Client: The target is a DNA-binding protein from Arcobacteraceae, and the binder is a nanobody, with each chain numbered sequentially from its first residue.

Target sequence: MNLEEEKREIIEDINKMNTESRLWLNTKELSKYLKVSIPLLESWRAKAFGPAYSNLGKRKIIYLKKDIAEFIIYNKVKNL

Starting nanobody sequence: EVQLVESGGGLVQAGGSLRLSCVASGIIFGLLNVAWYRQPPGNERDWVATIGFSGIKYADSVKGRFTVSRDNAKNTLYLQMNSLEPEDTATYYCWDFFRDIWGQGTLVTVSS

Structure prediction before any mutation:
């Protein structure tokens, strides 16, 4: 229940990057959002790390905003 | 605090099998960021396998022999190793790539 609200909030945050007309980010945009270098994102894809993505051919990679949000939520630590 | 603990290593003859476990604590869903690595004696750590958000991938040297799986209820990642070869001798680690945390490792020795 809180997870769906949290996903929605993350997607709205991503939209603030002037991406609201799309449901996805490219690698450069994700790099900026997560503050992770483009080479590291590429390494993540090679080893099945990081958020789910789609390869549309000709080296076009897209990450759906919902998958980015899920990745962010799943990496939270709640031990106290 | 996040901790990773490997187990299941030991001595096995070539052609044999072992199943390694990596238990995570302090993580709600952390096993989607965790991979198996191995360090042969006197060498660097090499990537072995990942089961993650974008699917499952294996290093070429272990494809068809090793299988990664997870049990989310137990926060445990497994590495099933079949058809073991002496070249598989190494300390096996799990690694959380997002948090940069390694387990202590579990030694696998494959004798001919």
């Amino acid at each position: 229940m809180n997870l769906e609200e949290e996903k929605r909030e993350i997607i709205e945050d991503i939209n603030k990057m002037n991406t609201e007309s799309r449901l996805w980010l490219n690698t450069k945009e994700l790099s900026k959002y997560l503050k992770v270098s483009i080479p590291l994102l590429e390494s993540w894809r090679a080893k099945a790390f990081g958020p789910a993505y789609s390869n549309l051919g000709k080296r076009k990679i897209i990450y759906l905003k919902k998958d980015i949000a899920e990745f962010i939520i799943y990496n939270k630590v709640k031990n106290l | 605090e996040v901790q990773l603990v490997e187990s299941g290593g030991g001595l096995v003859q070539a052609g044999g099998s072992l199943r390694l476990s990596c238990v995570a604590s302090g993580i709600i869903f952390g096993l989607l960021n965790v991979a198996w690595y191995r360090q042969p004696p006197g060498n660097e750590r090499d990537w072995v396998a990942t089961i993650g958000f974008s699917g499952i991938k294996y290093a070429d040297s272990v494809k068809g022999r090793f299988t990664v799986s997870r049990d989310n209820a137990k926060n445990t990642l497994y590495l099933q190793m079949n058809s073991l070869e002496p070249e598989d001798t190494a300390t096996y680690y799990c690694w959380d790539f997002f948090r940069d945390i390694w387990g202590q490792g579990t030694l696998v020795t494959v004798s001919s």

Every structure and every binding outcome discussed here is computed, not measured. The first variant has one substitution, phenylalanine 98 to tyrosine, in CDR3. How does it compare with the starting sequence?

Consultant: It comes out level with it in the prediction, so the starting sequence remains the parent sequence. Phe98 rests against the target's Phe71 and Asn75. Tyr98 keeps both neighbours and adds the target's Tyr74. The likely reason for so little change is that tyrosine preserves the aromatic ring, while its extra hydroxyl makes no modelled hydrogen bond to the target.

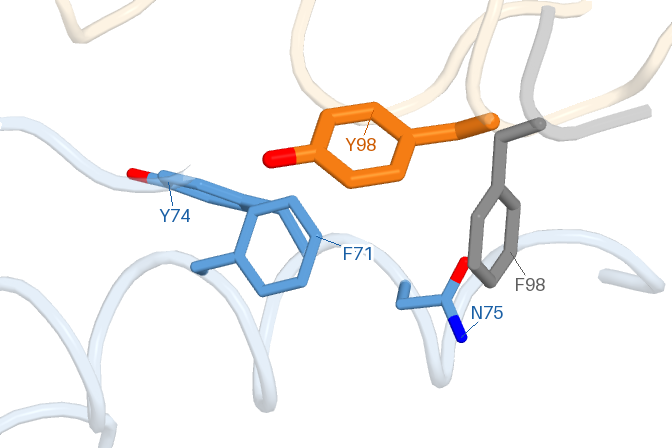
Phenylalanine 98 to tyrosine beside the target's Phe71, Tyr74 and Asn75, with the old side chain in gray, the new one in orange and the target's residues in blue. Here and below, any dashes link polar atoms that lie close in one sampled model; the description keeps to bonds found in a majority of the models.

Client: Next is threonine 50 to glutamate, in CDR2. What does a longer, charged side chain do there?

Consultant: This variant comes out far behind the parent sequence in the prediction. Thr50 is small. Its side chain hydrogen-bonds to the backbone of the target's Lys47 and also touches Ala48 and Phe49. With Glu50, the model no longer finds a binding arrangement it trusts, so there are no new contacts to interpret. My inference is that glutamate is too large and too charged for a spot that threonine fills beside Ala48 and Phe49.

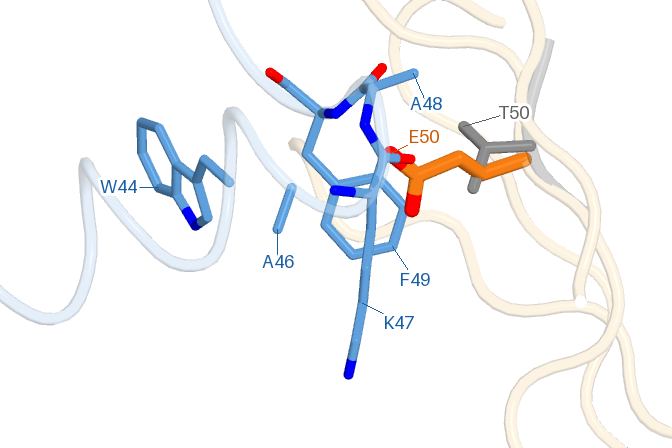
Threonine 50 to glutamate, shown near the target's Trp44, Ala46, Lys47, Ala48 and Phe49.

Client: The parent sequence still has Thr50, then. The next variant pairs phenylalanine 29 to asparagine, in CDR1, with phenylalanine 97 to arginine, in CDR3. Both replace an aromatic ring with something polar. What happens?

Consultant: The pair comes out ahead in the prediction and becomes the new parent sequence. Phe29 lay against the target's Tyr74, whereas Asn29 makes no lasting contact. Phe97 was packed among Trp44, Phe49 and Phe71. Arg97 keeps only Phe49 from that group, but its side chain now hydrogen-bonds to that residue's backbone. Elsewhere, the nanobody's Lys57 gains contact with Ala46, and its Ala35 loses Phe49. The new hydrogen bond may account for some of the gain, but the two substitutions arrive together and the credit can't be divided.

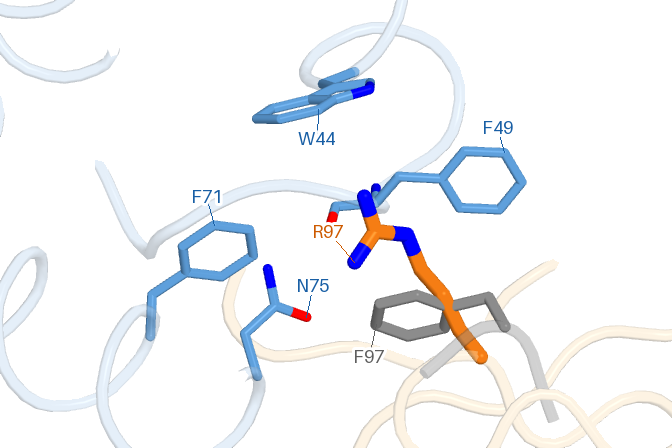
Phenylalanine 97 to arginine near the target's Trp44, Phe49, Phe71 and Asn75.

Client: Starting from the sequence with Asn29 and Arg97, the next variant changes leucine 32 to isoleucine in CDR1 and phenylalanine 53 to tyrosine in CDR2. Those look like mild changes. Are they?

Consultant: Not according to the model: the variant comes out far behind the parent sequence in the prediction. Leu32 packs against the target's Tyr74, and Phe53 covers Glu70, Phe71 and Tyr74. Once both are changed, no dependable placement of the nanobody remains. Isoleucine is as nonpolar as leucine but differently branched, and tyrosine adds a polar hydroxyl to the ring. Either might disturb this largely aromatic patch, and nothing here shows which one does.

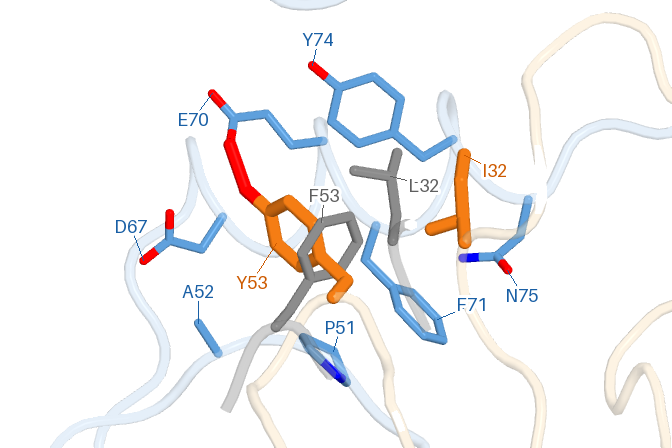
Leucine 32 to isoleucine and phenylalanine 53 to tyrosine, with the target's Pro51, Ala52, Asp67, Glu70, Phe71, Tyr74 and Asn75.

Client: The parent sequence is unchanged. Now glycine 55 to valine in CDR2 is combined with arginine 97 to valine in CDR3. Can valine stand in for the new arginine?

Consultant: The double substitution comes out far behind in the prediction, so Gly55 and Arg97 stay. Gly55 only grazes the target's Ala48. Arg97 does more, with its side-chain hydrogen bond to the backbone of Phe49 and its packing on the same residue. The model has no reliable pose for the variant. Valine's side chain cannot form a hydrogen bond, which probably hurts at position 97, but the added bulk at position 55 could be just as damaging.

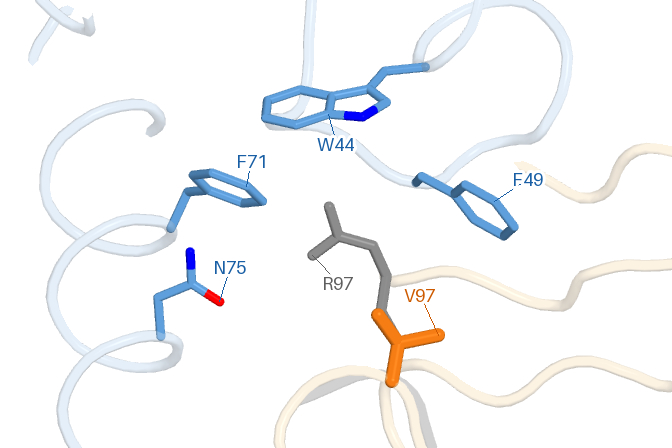
Arginine 97 to valine near the target's Trp44, Phe49, Phe71 and Asn75.

Client: The following variant carries isoleucine 28 to threonine in CDR1 and phenylalanine 53 to leucine in CDR2. How does that fare?

Consultant: It comes out ahead of the parent sequence in the prediction, and both substitutions are carried forward. Position 28 has no lasting contact with the target before or after. Phe53 touched Glu70, Phe71 and Tyr74, while Leu53 is left with Phe71 alone. Fewer contacts would not suggest a gain, so the contact picture doesn't explain this result. What can be said is that leucine remains nonpolar, which suits Phe71. The benefit belongs to the pair.

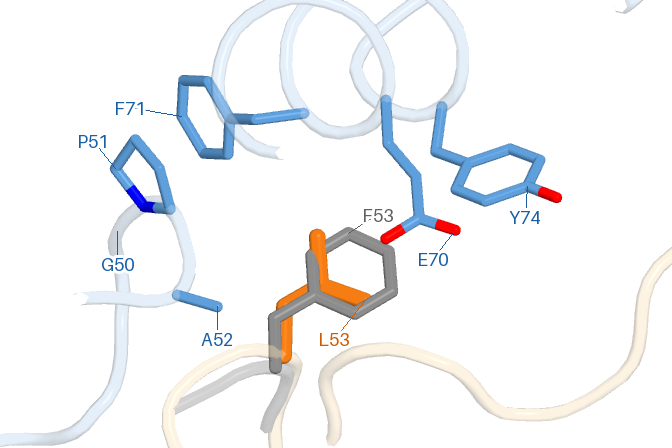
Phenylalanine 53 to leucine near the target's Gly50, Pro51, Ala52, Glu70, Phe71 and Tyr74.

Client: With Thr28 and Leu53 in the parent sequence, two more CDR2 positions change: serine 54 to tyrosine and lysine 57 to phenylalanine. Do the added rings help?

Consultant: The variant comes out far behind in the prediction. Ser54 sits against the target's Tyr53, and Lys57 lies along Ala46, Lys47 and Ala48. After the change, the model can't settle on a believable complex. Two bulky rings replace a small polar residue and a flexible charged one, and I infer that this stretch of the interface has trouble accommodating them. Which of the two matters more is not resolved.

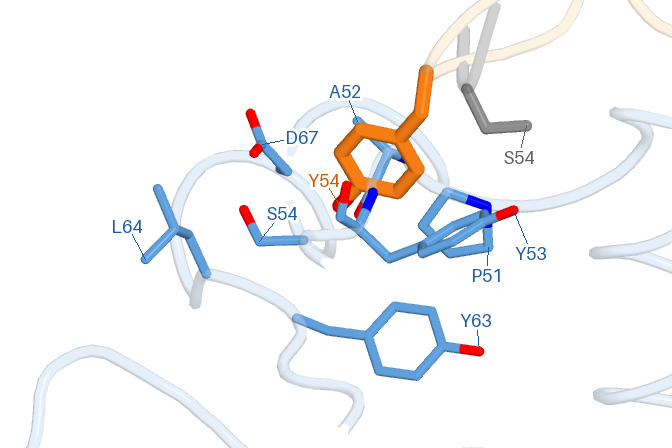
Serine 54 to tyrosine near the target's Pro51, Ala52, Tyr53, Ser54, Tyr63, Leu64 and Asp67.

Client: Back to position 50, this time with a smaller step: threonine 50 to serine, alone.

Consultant: That single substitution comes out ahead in the prediction, and Ser50 joins the parent sequence. Thr50 combined its hydrogen bond to the backbone of the target's Lys47 with packing on Lys47, Ala48 and Phe49. Ser50 keeps the hydrogen bond and gives up the packing. Nearby, the nanobody's Leu53 adds Tyr74, and Asn33 now packs on Phe49 but loses its hydrogen bond to that residue's backbone. Trp47 also lets go of Phe49. A plausible reading is that serine keeps the useful hydroxyl without threonine's extra methyl group, which gives the loop a little more room.

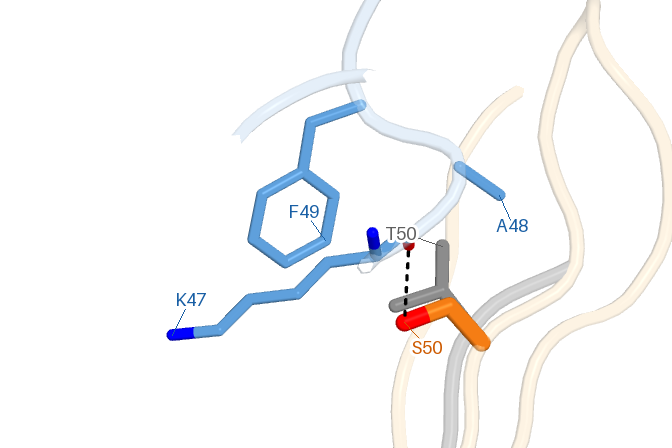
Threonine 50 to serine beside the target's Lys47, Ala48 and Phe49.

Client: Next, glycine 52 to tyrosine is paired with leucine 53 to phenylalanine, which puts the original residue back at position 53. What does the prediction say?

Consultant: The pair comes out far behind the parent sequence. Gly52 makes only slight contact with the target's Ala48, and Leu53 packs on Phe71 and Tyr74. The variant has no pose the model can stand behind. Going from glycine to tyrosine adds a great deal of bulk close to the target, so a clash there is a reasonable suspicion, though this variant can't separate it from the change at position 53.

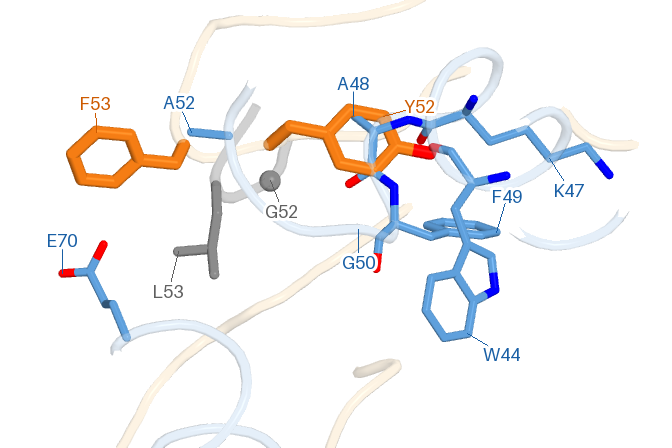
Glycine 52 to tyrosine and leucine 53 to phenylalanine, with the target's Trp44, Lys47, Ala48, Phe49, Gly50, Ala52 and Glu70.

Client: The next one also reverses an earlier step, with serine 50 to threonine, and adds serine 54 to glycine.

Consultant: It comes out far behind in the prediction, so both serines stay. Thr50 still hydrogen-bonds to the backbone of the target's Lys47 and recovers its packing on Ala48 and Phe49. Gly54 loses the contact with Tyr53 and merely brushes Gly50 and Ala52. Leu53 also drops Tyr74, while Asn33 exchanges its packing on Phe49 for a hydrogen bond to that residue's backbone. Glycine has no side chain to cover Tyr53, which may contribute, but the drop belongs to both substitutions.

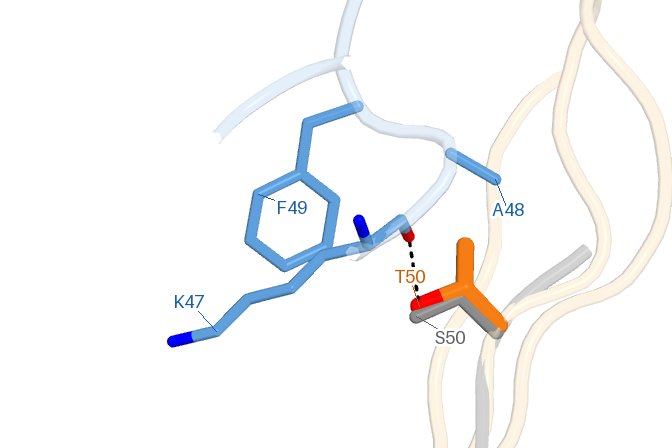
Serine 50 to threonine beside the target's Lys47, Ala48 and Phe49.

Client: Position 54 again, now serine to asparagine, together with arginine 99 to tyrosine in CDR3. Does a larger polar residue do better at 54?

Consultant: The variant comes out behind the parent sequence in the prediction, even though it gains contacts. Asn54 keeps the target's Tyr53, adds Ala52, and hydrogen-bonds through its side chain to the backbone of Tyr53. Arg99 had only a glancing touch on Lys78, while Tyr99 packs on Val77. Arg97 also reaches Phe71. None of this explains the loss, and the two substitutions can't be told apart.

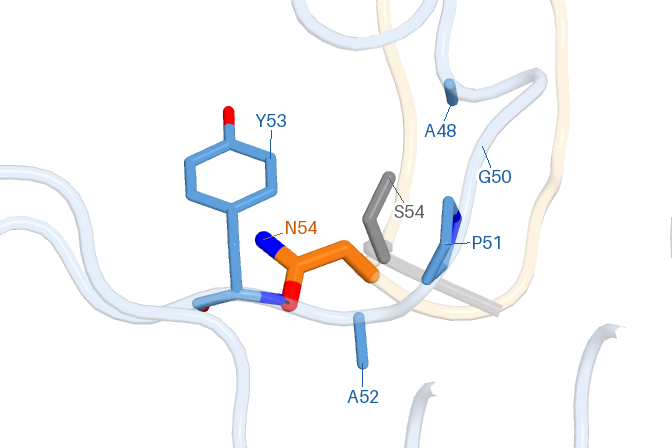
Serine 54 to asparagine near the target's Ala48, Gly50, Pro51, Ala52 and Tyr53.

Client: Serine 54 to tyrosine returns, this time with aspartate 100 to histidine in CDR3. Does it behave differently in this company?

Consultant: No, it comes out far behind in the prediction. Ser54 packs on the target's Tyr53, and Asp100 has no steady contact to lose. The model again fails to produce a trustworthy complex. Tyrosine 54 has now been present in two large losses with different partners, which points towards its bulk as a problem without proving it. Losing the negative charge at position 100 could matter too.

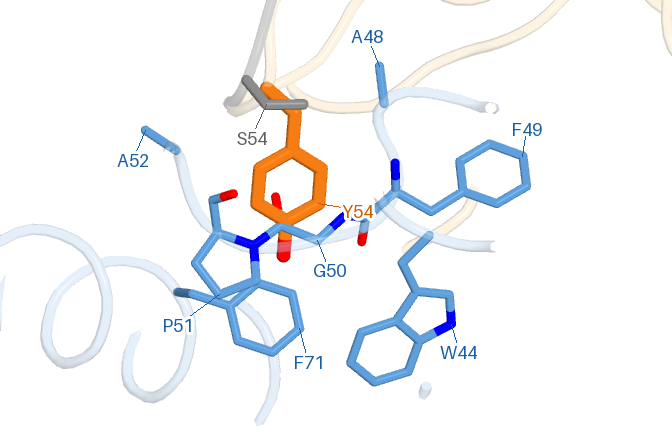
Serine 54 to tyrosine near the target's Trp44, Ala48, Phe49, Gly50, Pro51, Ala52 and Phe71.

Client: Now a charge reversal on its own: arginine 99 to glutamate, near the target's Lys78.

Consultant: It comes out level with the parent sequence in the prediction, and Arg99 is kept. Arg99 hardly meets Lys78. Glu99 packs on it, and the nanobody's backbone at this position hydrogen-bonds to it. Opposite charges should be compatible here, yet no clear benefit follows, perhaps because the contact lies at the margin of the interface.

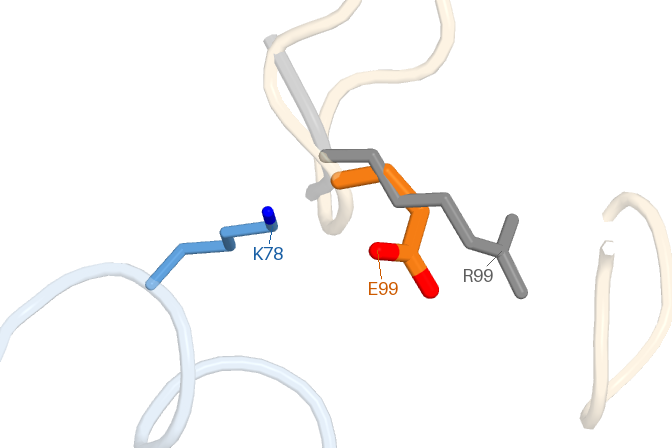
Arginine 99 to glutamate beside the target's Lys78.

Client: The next variant makes two polar residues nonpolar: asparagine 33 to methionine in CDR1 and arginine 97 to leucine in CDR3.

Consultant: It comes out far behind in the prediction. In the parent sequence, Asn33 hydrogen-bonds through its side chain to the backbone of the target's Ala48 and packs on Phe49. Arg97 hydrogen-bonds to the backbone of Phe49 and packs there too. Met33 and Leu97 still cover Phe49, and Met33 adds Gly50, but both hydrogen bonds disappear. Their loss is the likeliest reason, since neither new side chain can replace them as these do, though the shares are unknown.

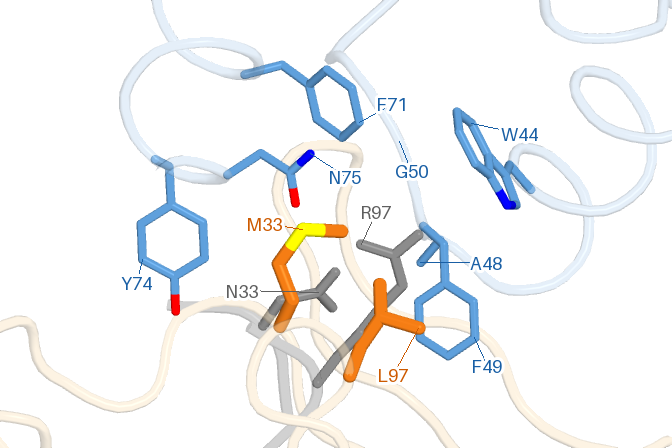
Asparagine 33 to methionine and arginine 97 to leucine, with the target's Trp44, Ala48, Phe49, Gly50, Phe71, Tyr74 and Asn75.

Client: What if position 33 changes alone, asparagine 33 to glycine?

Consultant: The variant comes out level in the prediction, so Asn33 stays. Gly33 has no steady contact with the target, which means the hydrogen bond to Ala48 and the packing on Phe49 both vanish at no clear cost. The contacts don't explain that tolerance. It does suggest that Asn33's hydrogen bond is not essential, and it makes the change at Arg97 a stronger suspect in the previous variant, unless methionine 33 does harm of its own.

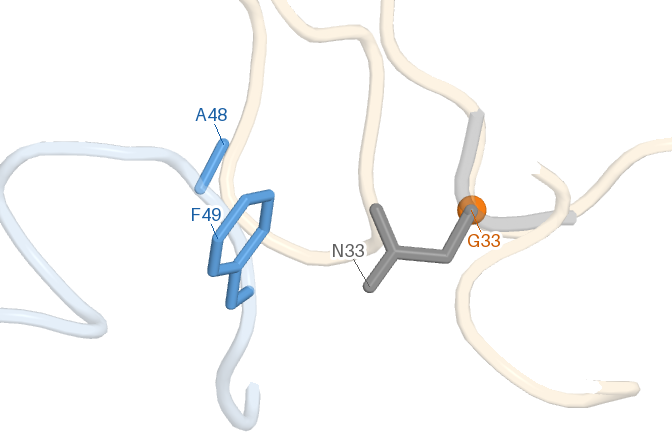
Asparagine 33 to glycine beside the target's Ala48 and Phe49.

Client: Serine 54 to phenylalanine, with no second substitution, tests an aromatic ring at that position directly. Where does it land?

Consultant: It comes out behind the parent sequence in the prediction. Phe54 keeps the target's Tyr53 and adds Ala52, so the contact list grows while the ranking falls. Because the change stands alone, the loss belongs to it. I infer that a large nonpolar ring costs more here than its extra contact returns.

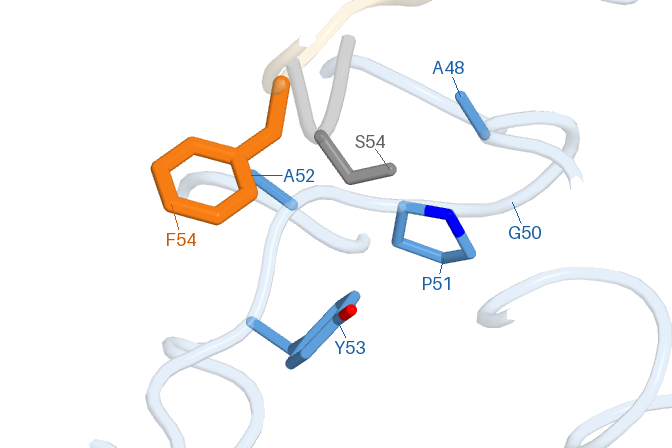
Serine 54 to phenylalanine near the target's Ala48, Gly50, Pro51, Ala52 and Tyr53.

Client: Next, leucine 32 to tyrosine in CDR1 goes with serine 50 to glycine in CDR2.

Consultant: The pair comes out behind in the prediction. Tyr32 packs on the target's Tyr74 just as Leu32 did. Gly50 has no side chain with which to hydrogen-bond to the backbone of Lys47, and it only skims Lys47 and Ala48. Asn33 shifts its hydrogen bond from the backbone of Ala48 to that of Phe49, and Arg97 loses its own bond to Phe49. The missing hydrogen bonds are a sensible explanation, but a contribution from Tyr32 can't be excluded.

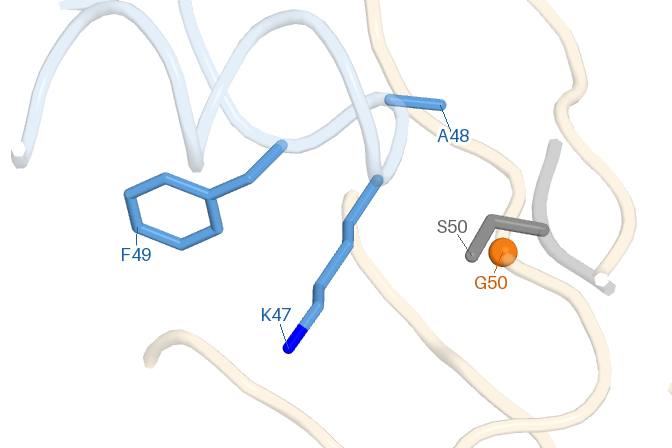
Serine 50 to glycine beside the target's Lys47, Ala48 and Phe49.

Client: Then leucine 53 to phenylalanine comes back, now with lysine 57 to arginine.

Consultant: This variant comes out level with the parent sequence in the prediction, and Leu53 and Lys57 remain. Phe53 keeps the target's Phe71 and Tyr74 and adds Ala52 and Glu70. Arg57 holds on to Ala46, Lys47 and Ala48, and gains hydrogen bonds to the backbone of Arg45 and to Tyr53. The richer contacts bring no clear advantage. Arginine preserves lysine's positive charge, which fits the even result, although one change could be masking the other.

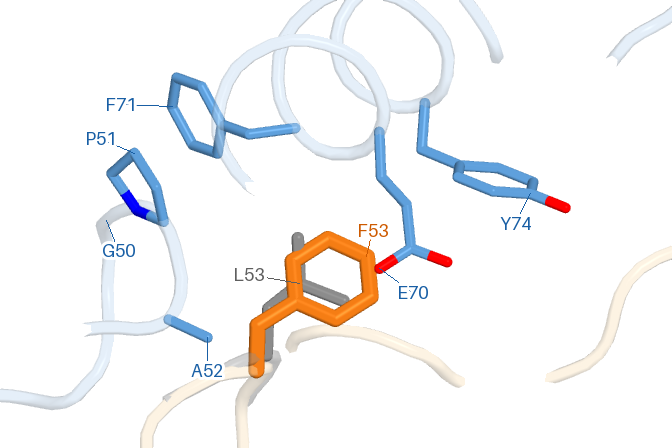
Leucine 53 to phenylalanine near the target's Gly50, Pro51, Ala52, Glu70, Phe71 and Tyr74.

Client: Which sequence stands as the best, and how does it differ from the start?

Consultant: It is the parent sequence that came from threonine 50 to serine. It differs from the start by Thr28, Asn29, Ser50, Leu53 and Arg97, and comes out far ahead of it in the prediction. The model is only moderately confident in its interface, and whether it truly binds is unknown.

Best predicted sequence: EVQLVESGGGLVQAGGSLRLSCVASGITNGLLNVAWYRQPPGNERDWVASIGLSGIKYADSVKGRFTVSRDNAKNTLYLQMNSLEPEDTATYYCWDRFRDIWGQGTLVTVSS

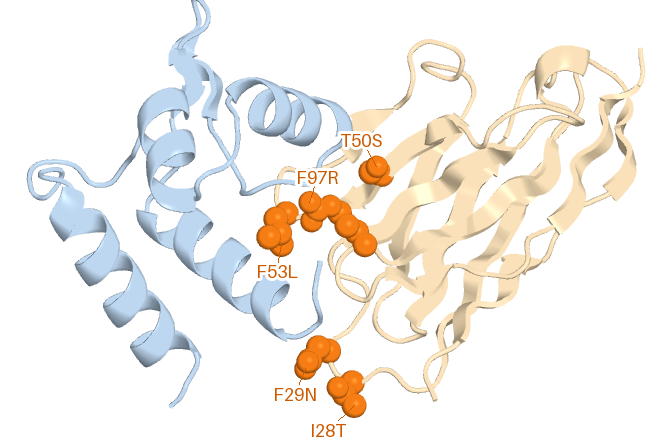
The whole final complex, with the target in pale blue, the nanobody in pale orange and the side chains that differ from the start as orange spheres.

Client: What, then, does this target want from a binder?

Consultant: The predictions favor a small hydroxyl residue at position 50, with serine ahead of threonine, hydrogen-bonding to the backbone of the target's Lys47. Glutamate fails there, and glycine falls behind in a pair. At position 97 they favor arginine, which reaches the backbone of Phe49. Valine and leucine both accompany large losses, though never alone.

Against Phe71 and Tyr74, they favor nonpolar or aromatic side chains: leucine at 32, leucine at 53, and phenylalanine or tyrosine at 98. Phenylalanine 53 holds level beside arginine 57, so the ring itself is not clearly harmful. Position 57 seems to want a positive charge, lysine or arginine.

Serine remains the best choice tried at 54, facing the target's Tyr53. Phenylalanine loses ground there by itself, and tyrosine, asparagine and glycine do so in pairs. Bulk at glycines 52 and 55 is best avoided, with the caution that neither was tested alone. Positions 33 and 99 look more forgiving, since glycine 33 and glutamate 99 each come out level. Ala35, Trp47 and Trp95 also touch the target, but no variant changes them, so their importance remains open. The broader lesson is that a longer contact list does not reliably mean a better predicted binder.